Engineer: The target is a bacterial (S)-ureidoglycine aminohydrolase cupin domain-containing protein: MNVKIPSVAGAANIDLKPIGQRDGADQGDPQVSAHTISNDGSIHVGVWECTPGGWPIVDRGDTEVASIVSGKGVITDADGAEQALVPGSVVTLPKGWSGRWDITETLRKVYVIVA

The starting antibody Fv, numbered sequentially along each chain, is: VH: QVQLPESGPRLVKPSETLSLTCSVSGEPIKNKSDAWTWIRQHPGKGLEWIGNIYVIGLKVYSPSLKTRLTISIDTSKNQFYLRLNSATAADTAVYYCARYPRISYSIYGSRHGFDVWGQGTTVTVSS VL: DIVMTQSPLSLPVTPGEPASISCRSSQSLLSWDGNSLLDWYLQKPGQSPQLLIYLASNRASGVPDRFSGSGSGTYFTLKISRVEAEDVGVYYCMQSKQQQTTFGQGTKVEIK

Structure prediction before any mutation:
Amino acid sequence: MNVKIPSVAGAANIDLKPIGQRDGADQGDPQVSAHTISNDGSIHVGVWECTPGGWPIVDRGDTEVASIVSGKGVITDADGAEQALVPGSVVTLPKGWSGRWDITETLRKVYVIVA
Amino acid sequence: QVQLPESGPRLVKPSETLSLTCSVSGEPIKNKSDAWTWIRQHPGKGLEWIGNIYVIGLKVYSPSLKTRLTISIDTSKNQFYLRLNSATAADTAVYYCARYPRISYSIYGSRHGFDVWGQGTTVTVSS
Amino acid sequence: DIVMTQSPLSLPVTPGEPASISCRSSQSLLSWDGNSLLDWYLQKPGQSPQLLIYLASNRASGVPDRFSGSGSGTYFTLKISRVEAEDVGVYYCMQSKQQQTTFGQGTKVEIK
């Protein structure tokens, strides 16, 4: 039995599985597509893409690190501070964080979620 | 036992502000993940969600009402509030407050529905 | 807006017999975690609504097991295996896929 190293080559270009509207949307009709690279229950790694729209996050239950591959958006924290998301952005959303995402151009990210 | 009595004036004149209070008893308002919610029911009609507030101050409003709507919270009084400016006859309804515990906006969250409701208060907007 | 459509809108029932109410959504209510974000509420005459079913099929605390929910995606069913007189009232489905939750029109259940 060969041990596998979960990977994807060219994350910008792989086909993603449509999921539907992002849960909890309050702006637009953001449609999610994703591919799980690996998920061992404690660390979840994948590629995710979402069309324009927005949603709040309240008291995030895990930590996410995301690298933006393409697209455009804004992360706004609960105090109103904004961070632009553009290709090459790296963002950490720590456990307990509250704020929101607003996507203005279809955005693709590579993410790691740590439980 | 958690209870959510609504209170406020039952008659509001057109163009005035409709103001309601939900008094929460049986638990303190402190859980970050609970949404404290206003829902109304027009005469002979179904239920309409108005908006909610979290203890951290995040608010989400119905798009049709948001230009007139303010929801606020006072944790020291264990209350949250509804203000609807420029009232019209179309705002005549029974107003409910409700608790919406843990609303997940990630792939790992869970929800329990509106599990506690107030008894409702009828507000009439009329001359 | 996700539109919720209930059928029937009026349901006369005989005590002891089964009843079934359907709810259709204009968009999928599936969450990425596999749950369907659909609740059922009962509003008995003169009372506030009460939660019956959450996440399509889970009974809320204190709800009798004669109530069951099923379905996924865009089509959902609430069943009462044996209607009792206390089950009269208006039943609503509700989606929580979006922040703006929306309710079905309601199904009025009455003893005939």
């Amino acid at each position: 039995m060969n041990v596998k190293i979960p990977s994807v080559a060219g994350a910008a270009n792989i086909d993603l599985k449509p999921i539907g509207q992002r849960d909890g949307a309050d702006q637009g009709d953001p449609q999610v597509s994703a591919h799980t690279i690996s998920n061992d229950g404690s660390i979840h790694v994948g590629v995710w893409e979402c069309t324009p729209g927005g949603w709040p996050i309240v008291d995030r239950g895990d930590t996410e690190v995301a690298s933006i591959v393409s697209g455009k958006g804004v992360i706004t924290d609960a105090d109103g501070a904004e961070q632009a998301l553009v290709p090459g952005s790296v963002v950490t959303l720590p456990k307990g964080w509250s704020g929101r995402w607003d996507i203005t151009e279809t955005l693709r990210k590579v993410y790691v979620i740590v439980a | 036992q958690v209870q959510l009595p609504e209170s406020g004036p039952r008659l509001v004149k057109p163009s005035e502000t409709l103001s309601l209070t939900c008094s929460v008893s049986g638990e303190p308002i402190k859980n970050k993940s609970d949404a404290w919610t206003w829902i109304r029911q027009h005469p002979g009609k179904g239920l309409e969600w108005i908006g909610n507030i979290y203890v951290i101050g995040l608010k989400v409003y119905s798009p049709s009402l948001k230009t007139r709507l303010t929801i606020s919270i006072d944790t020291s009084k264990n209350q949250f509030y509804l203000r609807l400016n420029s009232a019209t006859a179309a705002d005549t309804a029974v107003y409910y407050c409700a608790r919406y515990p843990r609303i997940s906006y990630s792939i790992y969250g869970s929800r329990h529905g509106f599990d506690v409701w107030g008894q409702g208060t009828t507000v009439t907007v009329s001359s | 807006d996700i539109v919720m459509t209930q059928s029937p809108l009026s349901l006369p029932v005989t005590p002891g017999e089964p009843a079934s109410i359907s709810c259709r959504s204009s968009q999928s209510l599936l969450s990425w975690d596999g749950n369907s974000l659909l609740d059922w509420y009962l509003q008995k005459p003169g009372q506030s609504p009460q939660l019956l079913i959450y996440l399509a099929s889970n009974r809320a605390s204190g709800v009798p097991d004669r109530f069951s929910g099923s379905g996924s995606g865009t089509y959902f069913t609430l069943k009462i295996s044996r209607v009792e007189a206390e089950d009269v009232g208006v039943y609503y489905c509700m989606q929580s896929k979006q922040q703006q939750t929306t309710f079905g029109q309601g199904t009025k259940v009455e003893i005939k």

Analyst: All structures and binding outcomes here are computed predictions, not measurements.

Engineer: What does heavy S33→T + Y105→F + S106→D do?

Analyst: Predicted affinity holds about level, so the starting design remains the template. In CDR-H1, T33 trades a hydrogen bond to target D59 for packing against V58 and D59. In CDR-H3, F105 keeps the backbone hydrogen bond to target R22. Heavy D106 reaches target R60 but sits near the like-charged D62, so gains and costs may cancel.

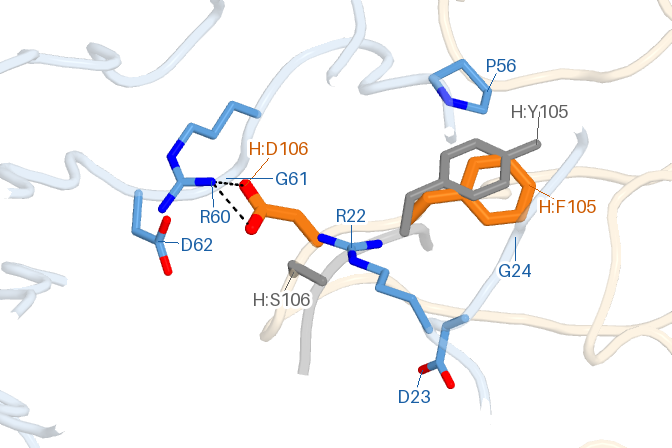
Heavy Y105→F + S106→D near target R22, R60 and D62, with old side chains gray, new ones orange and target residues blue. In every panel, a dashed line is a polar contact in that particular model; the text counts only contacts that most of the models share.

Engineer: And heavy S33→R + heavy R102→Y + light W32→Y?

Analyst: The calculation shows no clear preference. Heavy R33 forms a salt bridge with target D59, while heavy 102 has no lasting contact either way. Light 32, in CDR-L1, exchanges target W48 for D23, and light Q98 stops packing against target Q21.

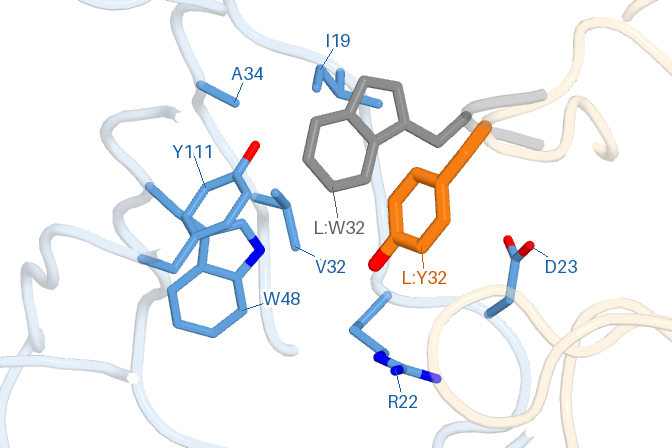
Light W32→Y beside target D23 and W48.

Engineer: How does heavy Y108→R + light Q99→N fare?

Analyst: The modelled interaction gets weaker. Light Q99, in CDR-L3, lies against target G24, A25, D26 and P56 and hydrogen-bonds to the backbone of G24 and A25. The shorter asparagine retains only the G24 packing. Heavy R108 also gives up tyrosine's hydrophobic contact with target I113, so either substitution could be responsible.

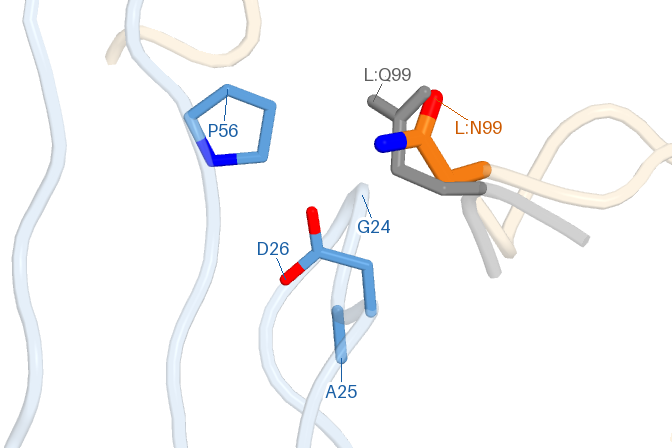
Light Q99→N with target G24, A25, D26 and P56.

Engineer: What about heavy Y54→S + Y105→F + R111→I?

Analyst: Predicted affinity falls sharply. In CDR-H2, serine loses the ring's contact with target V58, and heavy I111 removes a positive charge from the edge of target D23. Heavy F105 keeps its contacts and was tolerated earlier, making the other two substitutions likelier causes.

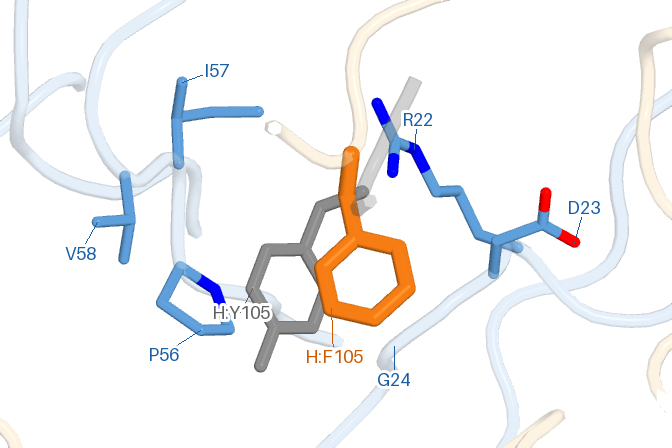
Heavy Y105→F near target R22, D23 and G24.

Engineer: What happens with heavy S33→Y + heavy I107→S + light Q99→Y?

Analyst: This mutant is strongly disfavored by the calculation. It cannot be placed reliably on the target, so its contacts are unknown. Bulky tyrosines may not fit where heavy S33 bonds to target D59 and light Q99 to target G24. Heavy I107 only grazes target H44 in the template.

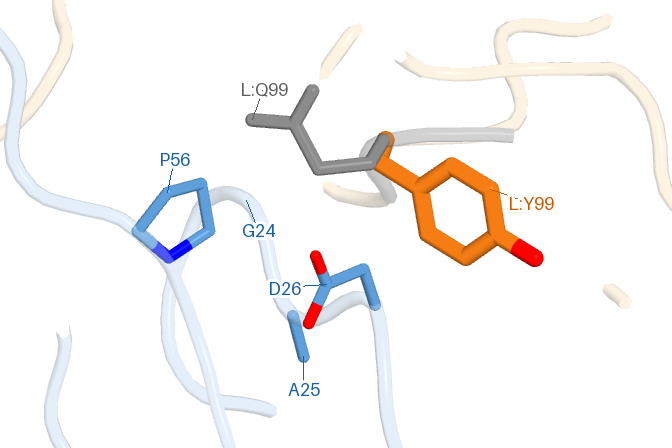
Light Q99→Y with target G24, A25, D26 and P56.

Engineer: And heavy K32→L + Y105→A + S106→V?

Analyst: The modelled interaction is essentially unchanged. Heavy L32 rests against target D59 as lysine does. Heavy A105 leaves target R22 through G24, while heavy V106 gains contact with target G61. The aromatic ring appears dispensable in this combination.

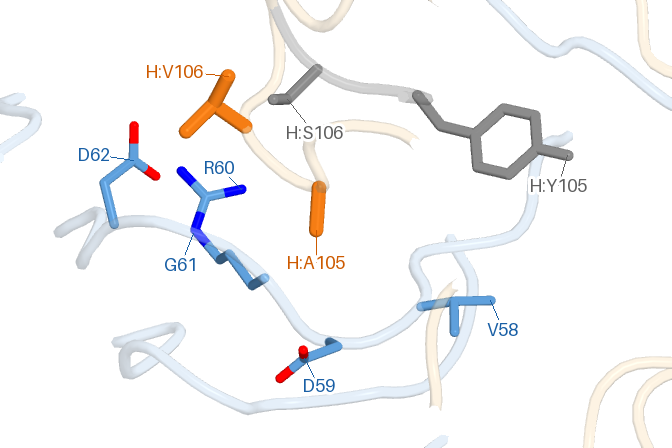
Heavy Y105→A + S106→V near target D59, R60 and G61, with the old binder overlaid on the new pose.

Engineer: What comes of heavy Y105→V + light S31→E?

Analyst: The modelled interaction gets much weaker. Light S31 hydrogen-bonds to target D23, whereas glutamate puts a negative charge beside it, and light K97 loses its salt bridge to that aspartate. Heavy V105 also loses the backbone bond to target R22, but so does the tolerated alanine, which points toward charge repulsion.

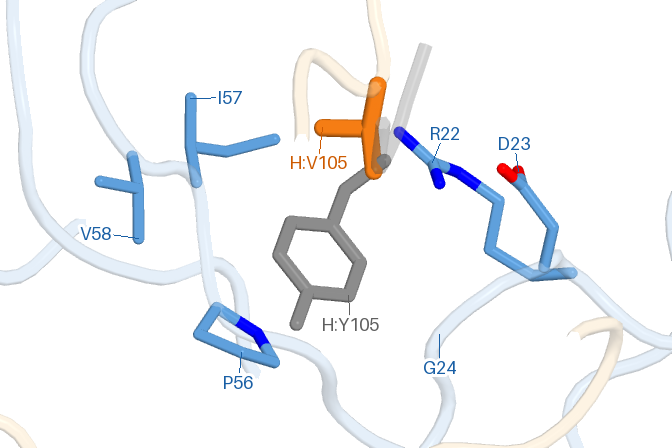
Heavy Y105→V near target R22, D23 and I57.

Engineer: How about heavy R102→I + Y105→F + Y108→F?

Analyst: Predicted affinity falls. Heavy F105 shifts from target R22 through G24 over to I57 and V58. Heavy F108 still meets target I113, and heavy 102 remains unengaged. These contacts offer no clear explanation.

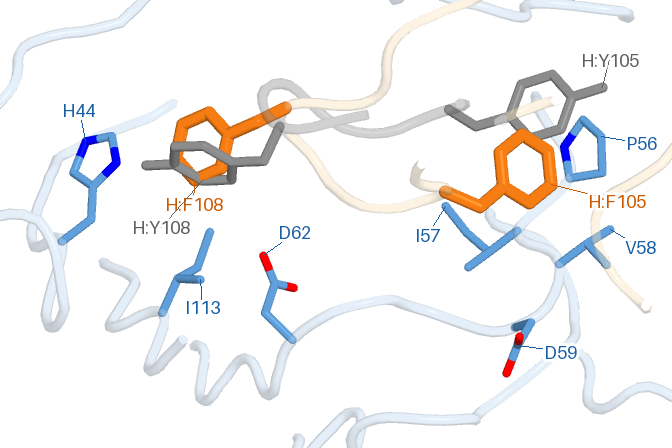
Heavy Y105→F + Y108→F with target I57, V58 and I113.

Engineer: What does light S31→G + Q98→R do?

Analyst: Predicted affinity rises, and this mutant becomes the template. Light R98 keeps the hydrogen bond to target Q21 and extends to A25 and the backbone of G28. Light G31 surrenders its bond to target D23, but the light W32 backbone gains one, perhaps because glycine lets the loop adjust. Light Q27 and Q100 add bonds to target Q21 and D26 respectively. This wider network plausibly outweighs the lost contacts of heavy Y105 with target R22 and heavy Y108 with target I113, though neither substitution is tested alone.

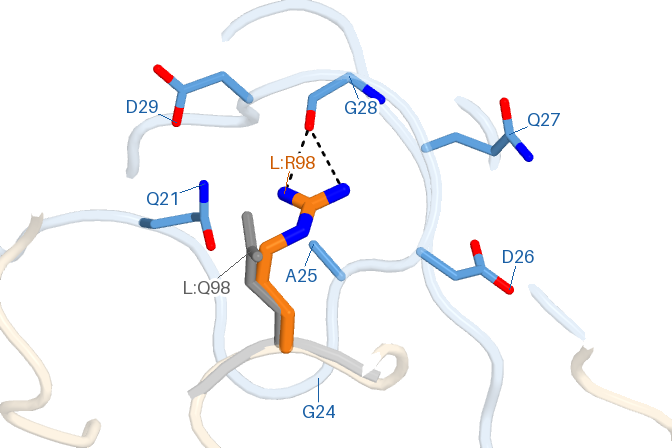
Light Q98→R with target Q21, A25 and G28.

Engineer: And heavy S33→G + heavy P101→K + light W32→L?

Analyst: The calculation favors it, and all three substitutions join the template. Light L32 keeps target I19 and the backbone bond to D23, trading A34 and W48 for packing against G20 and D23. Heavy G33 loses its bond to target D59, and heavy 101 still makes no stable contact. However, heavy R102 now forms a salt bridge with target D59, and heavy Y105 engages target R60 and G61. CDR-H3 may be settling differently, but the credit cannot be divided.

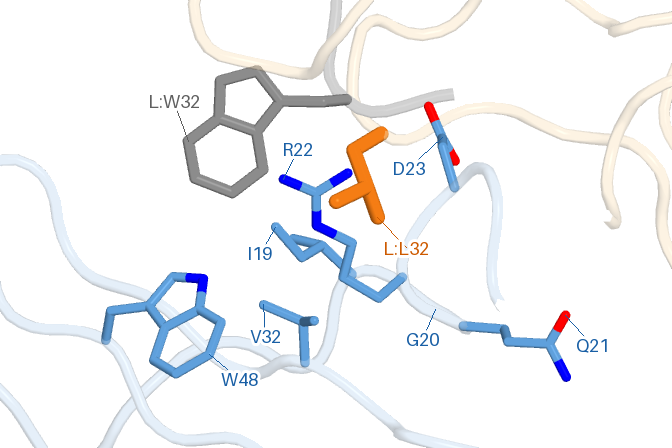
Light W32→L near target I19, G20, D23 and W48.

Engineer: How does heavy L58→Y + R102→G fare?

Analyst: The modelled interaction gets weaker. Heavy Y58 keeps contact with target P56 and adds a hydrogen bond to D26. Glycine, though, removes the arginine's salt bridge and its bonds to the backbone of target V58 and D59, while heavy Y105 lets go of target R60 and G61. Those losses probably dominate.

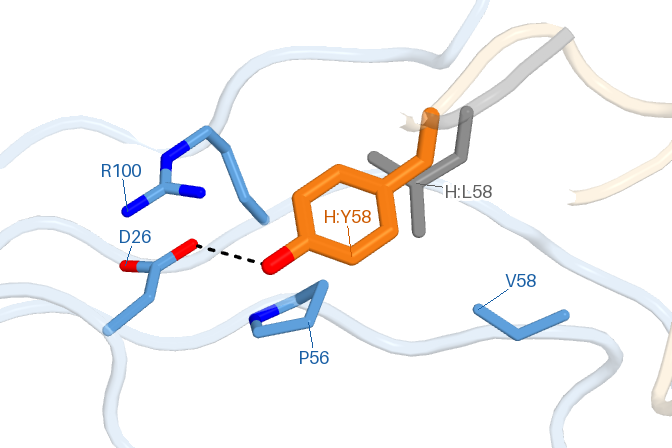
Heavy L58→Y beside target D26 and P56.

Engineer: What about heavy K59→T + Y108→G + G109→V?

Analyst: It is disfavored by the calculation. Heavy V109 gains contact with target D23, heavy 108 is marginal before and after, and heavy 59 stays unengaged. Yet the unchanged heavy R102 loses its hold on target V58 and D59, suggesting that moving the glycine reshapes CDR-H3.

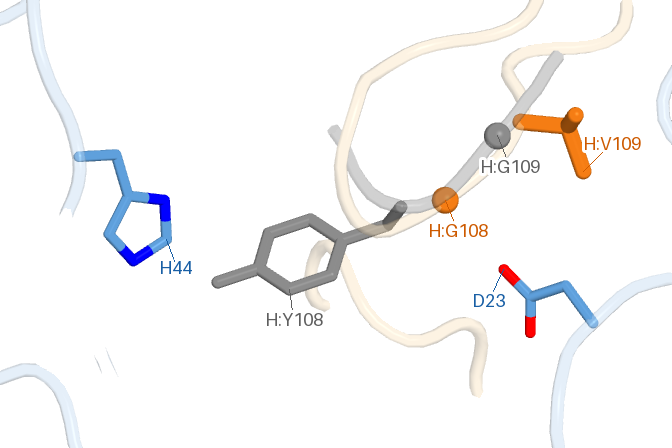
Heavy Y108→G + G109→V near target D23 and H44.

Engineer: And heavy Y105→K + light K97→D + light Q99→K?

Analyst: Predicted affinity falls steeply, and no dependable arrangement of the complex emerges. In the template, light K97 pairs with target D23, so aspartate there could be repelled. The mutant also replaces light Q99, fitted along target G24 through D26, and heavy Y105, bonded to target G61 and D62. Any of these could contribute.

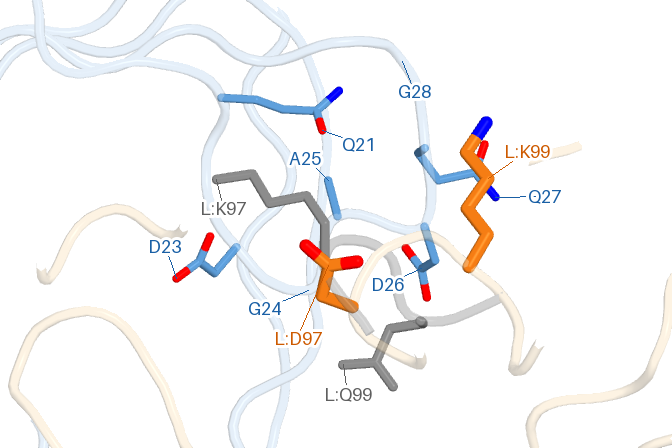
Light K97→D + Q99→K with target Q21, D23, G24 and D26.

Engineer: What happens with heavy L58→G + Y105→W + R111→K?

Analyst: The calculation strongly disfavors it, leaving its placement too uncertain to read contacts. Glycine removes the side chain covering target P56, tryptophan lacks tyrosine's hydroxyl near target G61 and D62, and lysine may not reproduce arginine's salt bridge to target D23. These remain possibilities only.

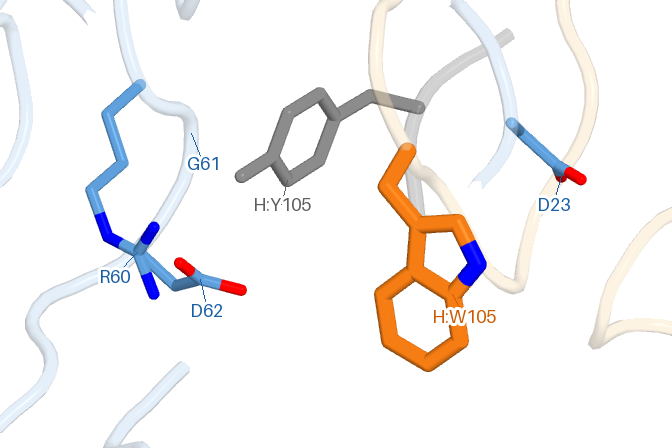
Heavy Y105→W near target R60, G61 and D62, with the mutant overlaid on the template's pose.

Engineer: How about heavy R111→N + light K97→Y?

Analyst: The modelled interaction gets far weaker. Light Y97 preserves the hydrogen bonds to target Q21 and G24, but both substitutions remove salt bridges to target D23. Heavy R102 also detaches from target V58 and D59. New backbone bonds elsewhere apparently cannot replace that charge pairing.

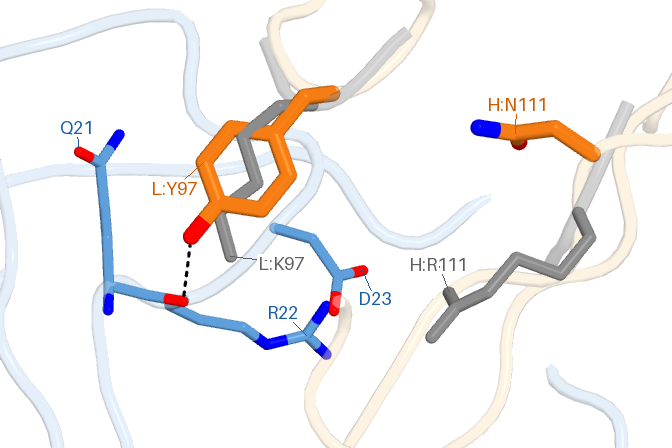
Heavy R111→N + light K97→Y with target Q21, R22 and D23.

Engineer: Which design is best overall?

Analyst: The template carrying heavy S33→G + P101→K and light S31→G + W32→L + Q98→R, whose predicted affinity is far above the start and whose interface is modelled with confidence: VH: QVQLPESGPRLVKPSETLSLTCSVSGEPIKNKGDAWTWIRQHPGKGLEWIGNIYVIGLKVYSPSLKTRLTISIDTSKNQFYLRLNSATAADTAVYYCARYKRISYSIYGSRHGFDVWGQGTTVTVSS VL: DIVMTQSPLSLPVTPGEPASISCRSSQSLLGLDGNSLLDWYLQKPGQSPQLLIYLASNRASGVPDRFSGSGSGTYFTLKISRVEAEDVGVYYCMQSKRQQTTFGQGTKVEIK

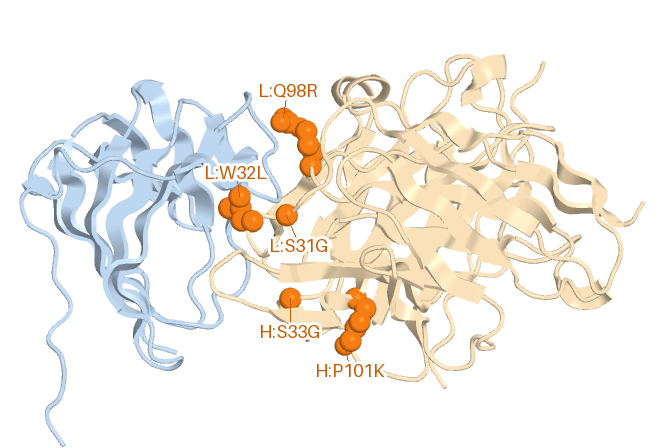
The final complex, with the target pale blue, the binder pale orange and side chains that differ from the start as orange spheres.

Engineer: What does this target want from a binder?

Analyst: The predictions favor positive charge facing two acidic loops: light K97 and heavy R111 at target D23, and heavy R102 at target D59. They also favor long polar side chains at light R98, Q99 and Q100, bonding to the target backbone between G24 and G28, with small light G31 and hydrophobic L32 beside target D23. Heavy Y54, I56 and L58 supply hydrophobic cover for target P56 and V58, heavy I107 meets target H44 and I113, and heavy Y105 adds packing and hydrogen bonds at target G61 and D62.

Since the substitutions come in groups, the cautions are inferences. The predictions argue against acidic residues near target D23, replacing light Q99, shrinking heavy Y54, and CDR-H3 changes that pull R102 away from target D59.